# Mutational analysis of a minibinder against a Lysobacter thioesterase-domain protein

The target is a protein with a putative thioesterase domain from an unclassified Lysobacter; the sequence used may represent just one domain. Its binding site spans a helix, the loop preceding it and an adjacent strand. An 85-residue minibinder meets this site with its first helix and first strand.

Target sequence: MTVEIHPKLLAEFNAMLPLQHMQARVLDYDGRRMRIAAPLAPNLNDKGTAFGGSMASLMTIGGWLLVSQNLMDDTCHPDVFVTESSSHFSRIVTTDMIATVWLAANSFESLALQMHRRGKVRVRTEAKIEGADGITGAVMSAVYAAIIK

Starting binder: NEEDIARYEKVLLDEIDEISGKIIKKVLGPDGNKDDADIDELVEFSSDKAKGRMSVSVKIDIEYDGKETIVKYSFWKPYEEFKKQ

Structure prediction before any mutation:
């Protein structure tokens, strides 16, 4: 099942020049897992395999989109920032990439309640990069701050 | 049971606000003004269906009067506590 990404967020995503250079695109969102795709070719390192910086960037922006999508509504468009992240690169990736991102520990309902009570919330996400073979090449844990403008 | 977990998280959030409120008040002191503080709270829930309980981990980052204080606390409750009515 596919959930529609807010058009404003999709426009913001597509306007980011670094993401354009990586040819990153939103693949889908099922209400729990956000998926971002990018091809290998514009994301090569000096060895001709997937650049770790691109993998980290995809996982980071996936979390930004996941959090923004779920805390944004007609009356609220919070600013979302990554405040810390930790990546582990376990396998060389030699194919096009998919980043998958989800909430580590909370429901969005509880996060929305915190946002409503305080005007801000912090949330941890988890992410992985998979190649075309479905094998995980990298993982990330990241914390985002979401603040009402 | 995902609807139950979300409901348990909401119940726990009320308790978390009470606990954190007391901690923040203590950190600021009797003369402290909450409006002058920058307070960030990371709340993380975990459900362990094998043990039948919800766990909570909270990290409070308080910046006040040029000083940063970080307080962490955790607790757990069995599912039965949410079903007593």
């Amino acid at each position: 099942m596919t959930v529609e990404i807010h058009p404003k967020l999709l426009a913001e995503f597509n306007a980011m020049l670094p993401l354009q250079h990586m040819q990153a695109r939103v693949l889908d969102y099922d209400g729990r897992r956000m998926r971002i795709a990018a091809p290998l070719a514009p994301n090569l390192n000096d060895k001709g395999t997937a650049f770790g910086g691109s993998m980290a960037s995809l996982m980071t922006i996936g979390g930004w989109l996941l959090v923004s999508q779920n805390l944004m509504d007609d009356t609220c468009h919070p600013d979302v920032f990554v405040t810390e992240s930790s990546s582990h690169f376990s396998r060389i990736v030699t194919t096009d990439m998919i980043a998958t991102v989800w909430l580590a520990a909370n429901s969005f309902e509880s996060l929305a309640l915190q946002m409503h009570r305080r005007g801000k919330v912090r949330v941890r996400t988890e992410a992985k990069i998979e190649g075309a073979d479905g094998i995980t090449g990298a993982v990330m844990s990241a914390v985002y701050a979401a603040i009402i403008k | 049971n995902e609807e139950d977990i979300a409901r348990y998280e909401k119940v726990l959030l009320d308790e978390i606000d009470e606990i954190s409120g007391k901690i923040i008040k203590k950190v600021l002191g009797p003369d402290g003004n909450k409006d002058d503080a920058d307070i960030d709270e990371l709340v993380e829930f975990s459900s362990d269906k094998a043990k039948g309980r919800m766990s909570v981990s909270v990290k409070i980052d308080i910046e006040y009067d040029g000083k940063e204080t970080i307080v962490k606390y955790s607790f757990w409750k069995p599912y039965e506590e949410f079903k007593k009515q």

All structures are computer models of the binder with the target, and all outcomes are predictions rather than measurements. At each step, a script mutates the best design so far, called the parent sequence, and the variant is compared with it.

## Step 1: E9N/D17Q

Both mutations lie in the binder's first helix. Glu9 hydrogen-bonds to target Ser107, including its backbone, and Asp17 forms salt bridges with target Arg117 and Arg118. The variant is expected to be a much weaker binder and is discarded. It has no reliable docked arrangement. Asparagine's shorter reach and the lost charge pairing are both plausible causes.

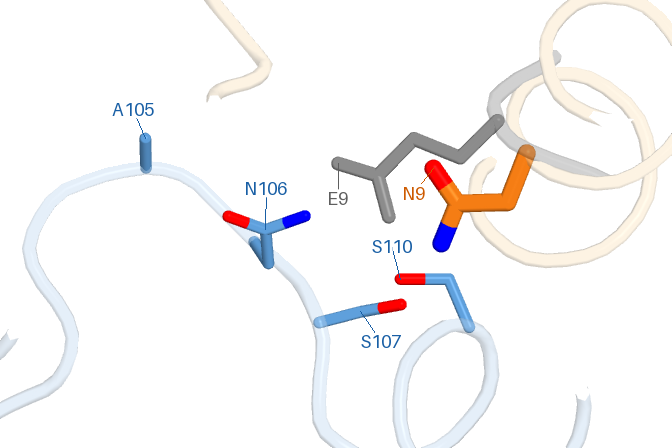
E9N overlaid on the parent pose near target Asn106, Ser107 and Ser110, with the old side chain gray, the new one orange and target residues blue. Throughout, dashed lines are the polar contacts of just the one model drawn; some don't hold up in repeat predictions, and the text doesn't count them.

## Step 2: V43K

Val43, in the binder's first strand, rests against target Gln114 and hydrogen-bonds to Asn106 through a backbone group. The lysine variant underperforms in silico and is dropped. Its placement on the target is uncertain. A long, charged side chain probably fits poorly where a compact, nonpolar one sat against the target helix.

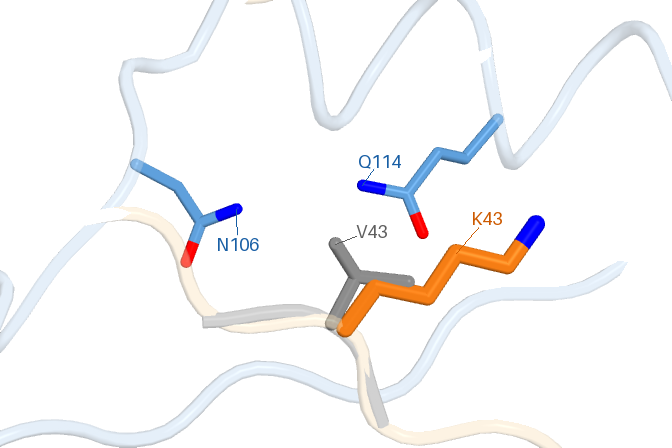
V43K with target Asn106 and Gln114.

## Step 3: L42D/F45L

In the same binder strand, Leu42 lies against target Arg122 and Val123, while Phe45 makes a main-chain hydrogen bond with target Ala105. A weaker binder is expected, so the parent sequence stays. Asp42 forms salt bridges with Arg122 and Arg124 but loses Val123, and Leu45 bonds to Asn106 instead of Ala105. The new charge pairs may not repay the lost nonpolar contact, although the change at position 45 could also be responsible.

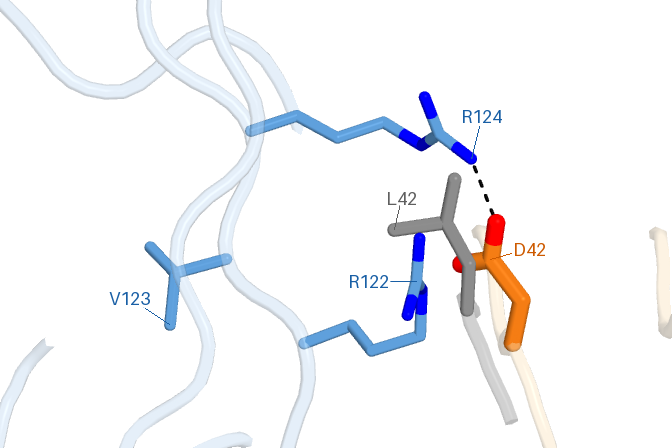
L42D with target Arg122, Val123 and Arg124.

## Step 4: D17F/V43I

Binder Asp17 pairs with target Arg117 and Arg118, and binder Val43 contacts Asn106 and Gln114. This variant outperforms in silico and becomes the parent sequence. Phe17 gives up the salt bridges and lies against Gln114 and Arg117, while Ile43 keeps valine's contacts. An aromatic ring can cover the aliphatic portions of these long side chains, and isoleucine adds a little bulk beside Gln114. Either may explain the gain.

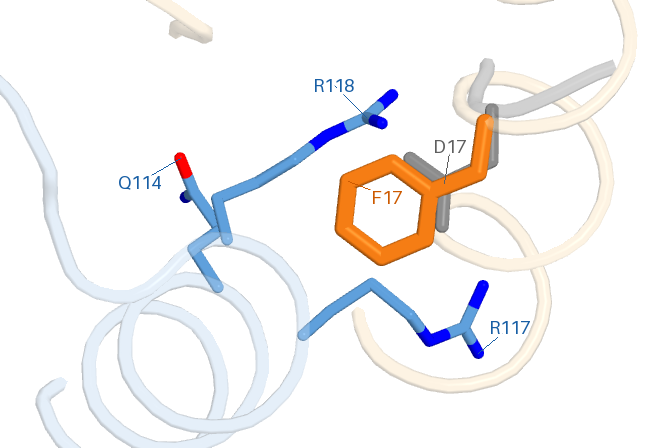
D17F with target Gln114, Arg117 and Arg118.

## Step 5: E41G/I43N

Binder Glu41 forms a salt bridge with target Arg118, and Ile43 contacts Asn106 and Gln114. The variant underperforms by a wide margin in silico and is rejected. No dependable complex emerges. Glycine removes the charge and may loosen the strand, while asparagine puts a polar group in place of a nonpolar one; their effects cannot be separated here.

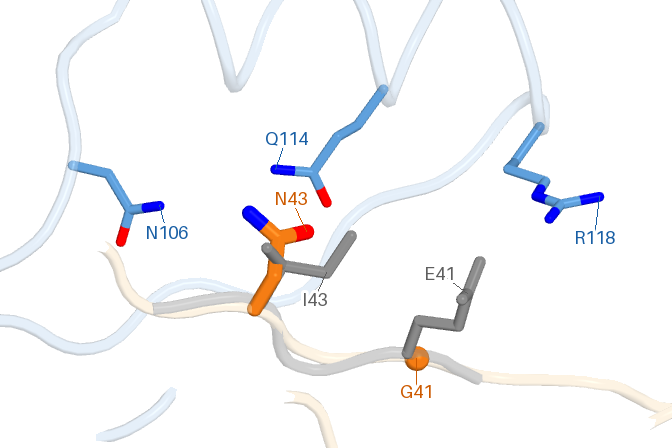
E41G/I43N overlaid on the parent pose, with target Asn106, Gln114 and Arg118.

## Step 6: E44Q

Glu44, in the binder's first strand, touches target Ala105 and forms a salt bridge with Arg124. The glutamine variant is expected to be a weaker binder and is not kept. Gln44 still touches Arg124, but without charge pairing. Binder Phe45 shifts from Ala105 to Asn106, Leu42 loses Val123, and Asp40 loses its salt bridge to Lys120. Because glutamine is nearly the same size as glutamate, the charge likely helps hold the strand in position.

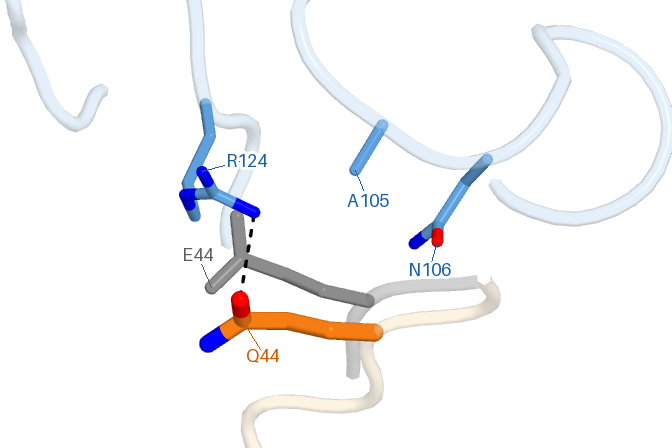
E44Q with target Ala105, Asn106 and Arg124.

## Step 7: E9R/L42E

In the current parent sequence, Glu9 contacts target Asn106 and hydrogen-bonds to Ser107 and Ser110, while Leu42 lies against Arg122 and Val123. Expected to be a far weaker binder, the variant is discarded. The model cannot place it with confidence. Arginine may be too large for the serine site, and glutamate, like the earlier aspartate, may be a poor substitute for leucine.

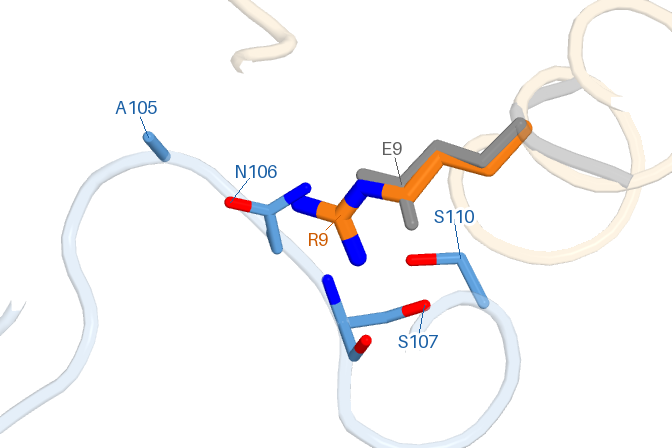
E9R overlaid on the parent pose, with target Asn106, Ser107 and Ser110.

## Step 8: F17H/E41H

Binder Phe17 covers target Gln114 and Arg117, and Glu41 pairs with Arg118. The double histidine variant underperforms severely in silico, leaving the parent sequence unchanged. Its binding mode is unresolved. Histidine is smaller and more polar than phenylalanine and lacks glutamate's negative charge, so either mutation could disturb the contact with the target helix.

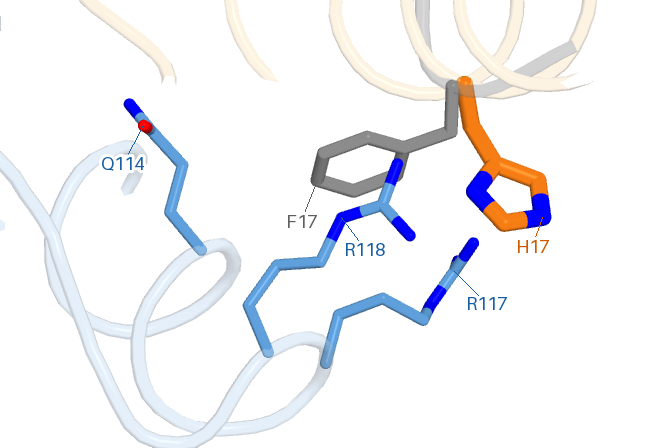
F17H overlaid on the parent pose, with target Gln114, Arg117 and Arg118.

## Step 9: S46R

Ser46, further along the binder's first strand, has no consistent target contact. The arginine variant performs about equally in silico and is not adopted. Arg46 only grazes target Ala105, and the main-chain bond from binder Phe45 to Ala105 is lost. Position 46 appears peripheral to the interface.

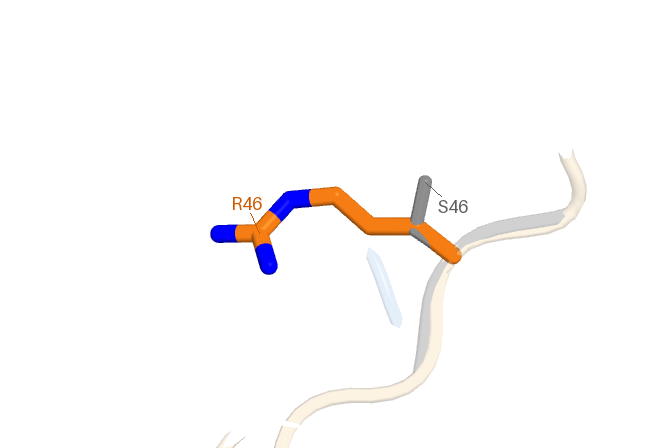
S46R, with no target residue close enough to be drawn.

## Step 10: E9Q/I16V

Binder Glu9 contacts target Asn106, Ser107 and Ser110, whereas Ile16, in the same helix, has no persistent partner on the target. The variant is expected to be a stronger binder and becomes the parent sequence. Gln9 retains the Asn106 contact and the hydrogen bonds to Ser107, though not the Ser110 contact in this model; Val16 stays off the interface. A neutral amide with glutamate's reach may suit these uncharged partners, but an indirect effect of Val16 remains possible.

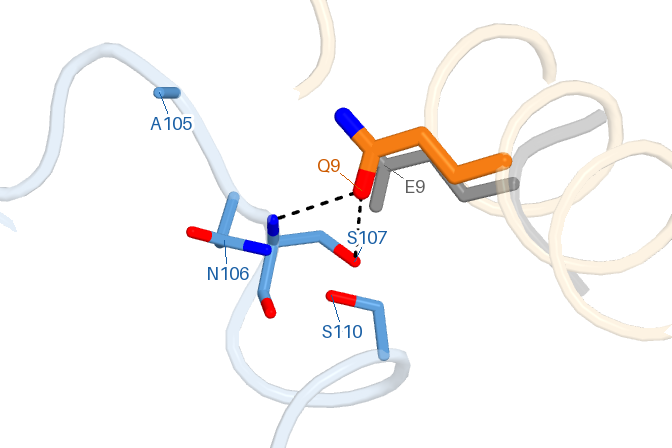
E9Q with target Asn106, Ser107 and Ser110.

## Step 11: Q9E/E68K

Binder Gln9, which touches target Asn106 and bonds to Ser107, reverts to glutamate. Glu68, in the binder's third strand, has no regular target contact. In silico, the variant underperforms heavily, and it is rejected. Glu9 bonds to Ser107 and Ser110, Lys68 makes no lasting contact, and binder Glu2 loses a salt bridge with target Arg32. These changes do not readily explain so large a decline.

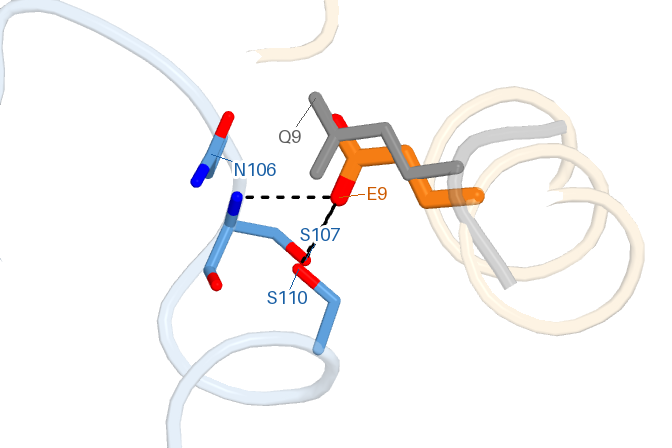
Q9E with target Asn106, Ser107 and Ser110.

## Step 12: Q9E/G52K

Binder Gln9, at target Asn106 and Ser107, again becomes glutamate, now with a mutation of Gly52, a second-strand residue without stable target contacts. A weaker binder is expected, and the parent sequence is retained. Glu9 keeps the Ser107 bonds but loses Asn106, Lys52 does not engage the target, and the bridge from binder Glu2 to Arg32 again disappears. Both reversions suggest a preference for glutamine, although each also adds a lysine to a binder facing a basic surface.

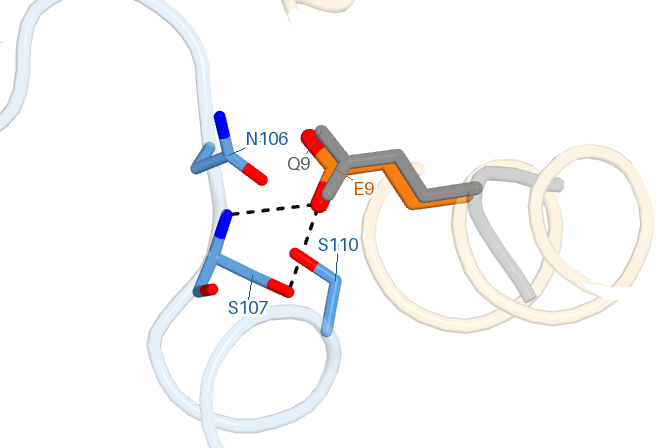
Q9E with target Asn106, Ser107 and Ser110.

## Step 13: E44R/F45N

Binder Glu44 touches target Ala105 and pairs with Arg124, while Phe45 bonds to the Ala105 backbone and rests against Asn106. The variant is expected to be a much weaker binder and is dropped. It yields no trustworthy pose. Repulsion between Arg44 and Arg124 would fit the result of E44Q, but loss of the phenyl ring may contribute too.

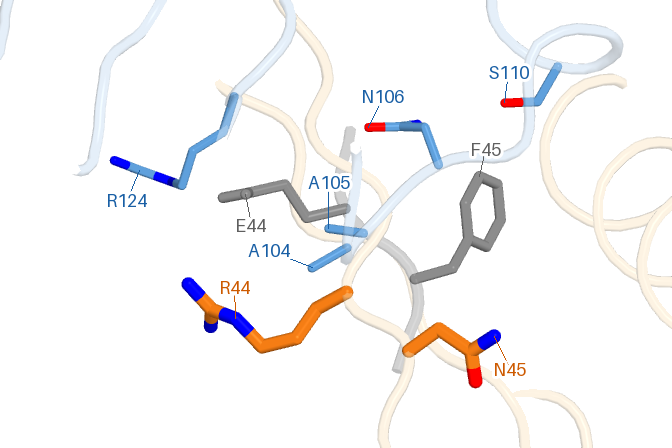
E44R/F45N overlaid on the parent pose, with target Ala105, Asn106 and Arg124.

## Step 14: D40N

Asp40, in the binder's first strand, forms salt bridges with target Lys120 and Arg122 and also lies against the latter. The asparagine variant outperforms in silico and is carried forward as the parent sequence. Asn40 hydrogen-bonds to Lys120 and stays against Arg122, while binder Leu42 gains a contact with target Val143. The charge is apparently dispensable here, perhaps because binder Asp38 already pairs with Lys120 and the amide lets the strand settle more closely.

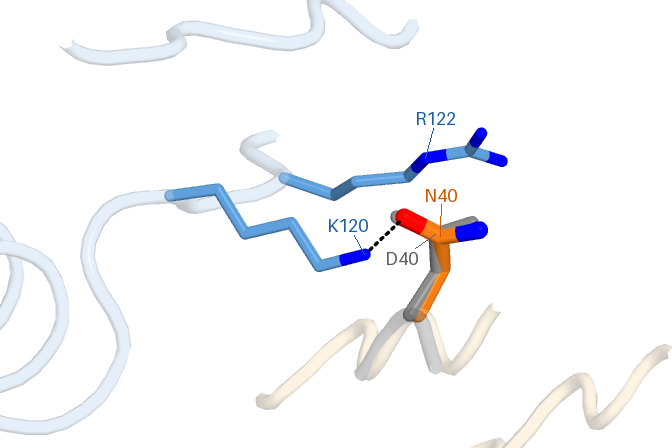
D40N with target Lys120 and Arg122.

## Step 15: F17D/E41S

Binder Phe17 now lies against target Gln114, Arg117 and Arg118, and Glu41 pairs with Arg118. A far weaker binder is expected, so neither mutation is kept. The docking is unreliable. Aspartate removes the aromatic cover and serine removes the salt bridge. Since the starting design docks with Asp17, suspicion falls more on position 41.

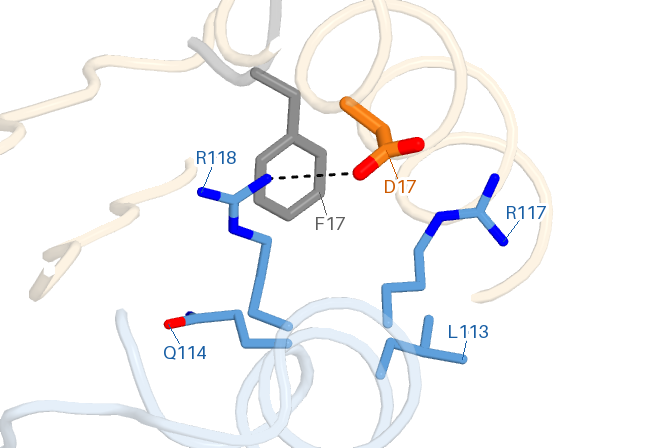
F17D with target Leu113, Gln114, Arg117 and Arg118.

## Step 16: S46R

Binder Ser46, still without a consistent target partner, is changed to arginine in the updated parent sequence. Performance in silico is essentially unchanged, and serine is retained. Arg46 makes no sustained contact, again suggesting that this side chain matters little to the interface.

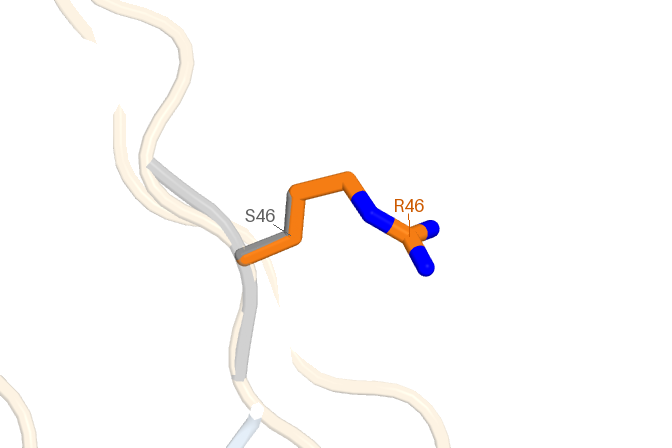
S46R, with no target residue near enough to appear.

## Step 17: E41S

Binder Glu41, the salt-bridge partner of target Arg118, is mutated alone. The serine variant underperforms drastically in silico and is rejected. As with the glycine and histidine variants at this position, no well-defined complex forms. This mutation is thus sufficient for a large predicted loss, and the Arg118 salt bridge is likely an anchor.

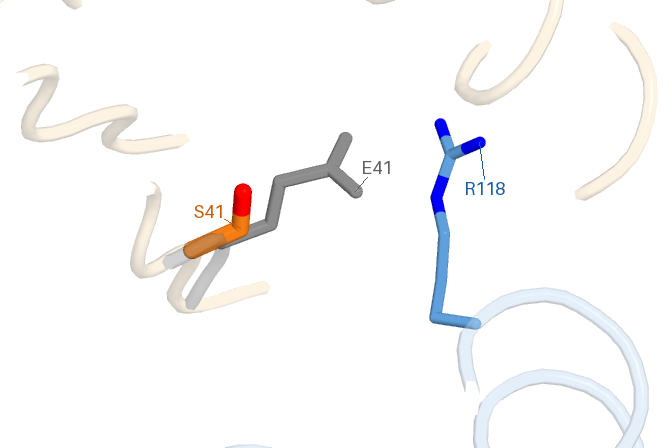
E41S overlaid on the parent pose, with target Arg118.

## Final design

The best design comes from step 14 and carries E9Q/I16V/D17F/D40N/V43I. It is expected to be a much stronger binder than the starting design, and its interface is modeled with confidence.

Final binder: NEEDIARYQKVLLDEVFEISGKIIKKVLGPDGNKDDADINELIEFSSDKAKGRMSVSVKIDIEYDGKETIVKYSFWKPYEEFKKQ

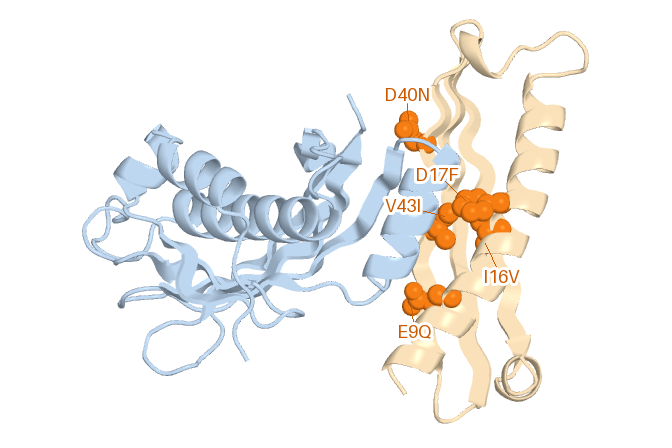
The final complex, with the target pale blue, the binder pale orange and side chains that differ from the start as orange spheres.

## What the target wants from a binder

The predictions favor a binder strand, spanning positions 38 to 45, that combines backbone hydrogen bonds with selectively placed acids. The clearest preferences, each tested by a single mutation, are Glu41 opposite target Arg118, Glu44 opposite Arg124, and neutral Asn40 rather than aspartate beside Lys120 and Arg122. Binder Asp38 also pairs with Lys120 but is untested. Nonpolar residues are favored in between: Leu42 against target Arg122, Val123 and Val143, and a branched residue such as Ile43 against Gln114. Phe45 adjoins the target loop at Ala105 and Asn106.

On the binder helix, the predictions favor Gln9 for hydrogen bonding to target Ser107 and Ser110, and Phe17 across Gln114, Arg117 and Arg118, although both preferences rest on paired mutations. Lys10 and Leu13, also untested, lie against target Leu113.

The predictions argue against removing the charge at binder positions 41 or 44 and against lysine or other polar residues at 43. Less firmly, they disfavor acids at 42 and asparagine or arginine at 9. Although the site is rich in arginine and lysine, it appears to reward a few well-placed acids among nonpolar and amide side chains more than an acid opposite every positive charge.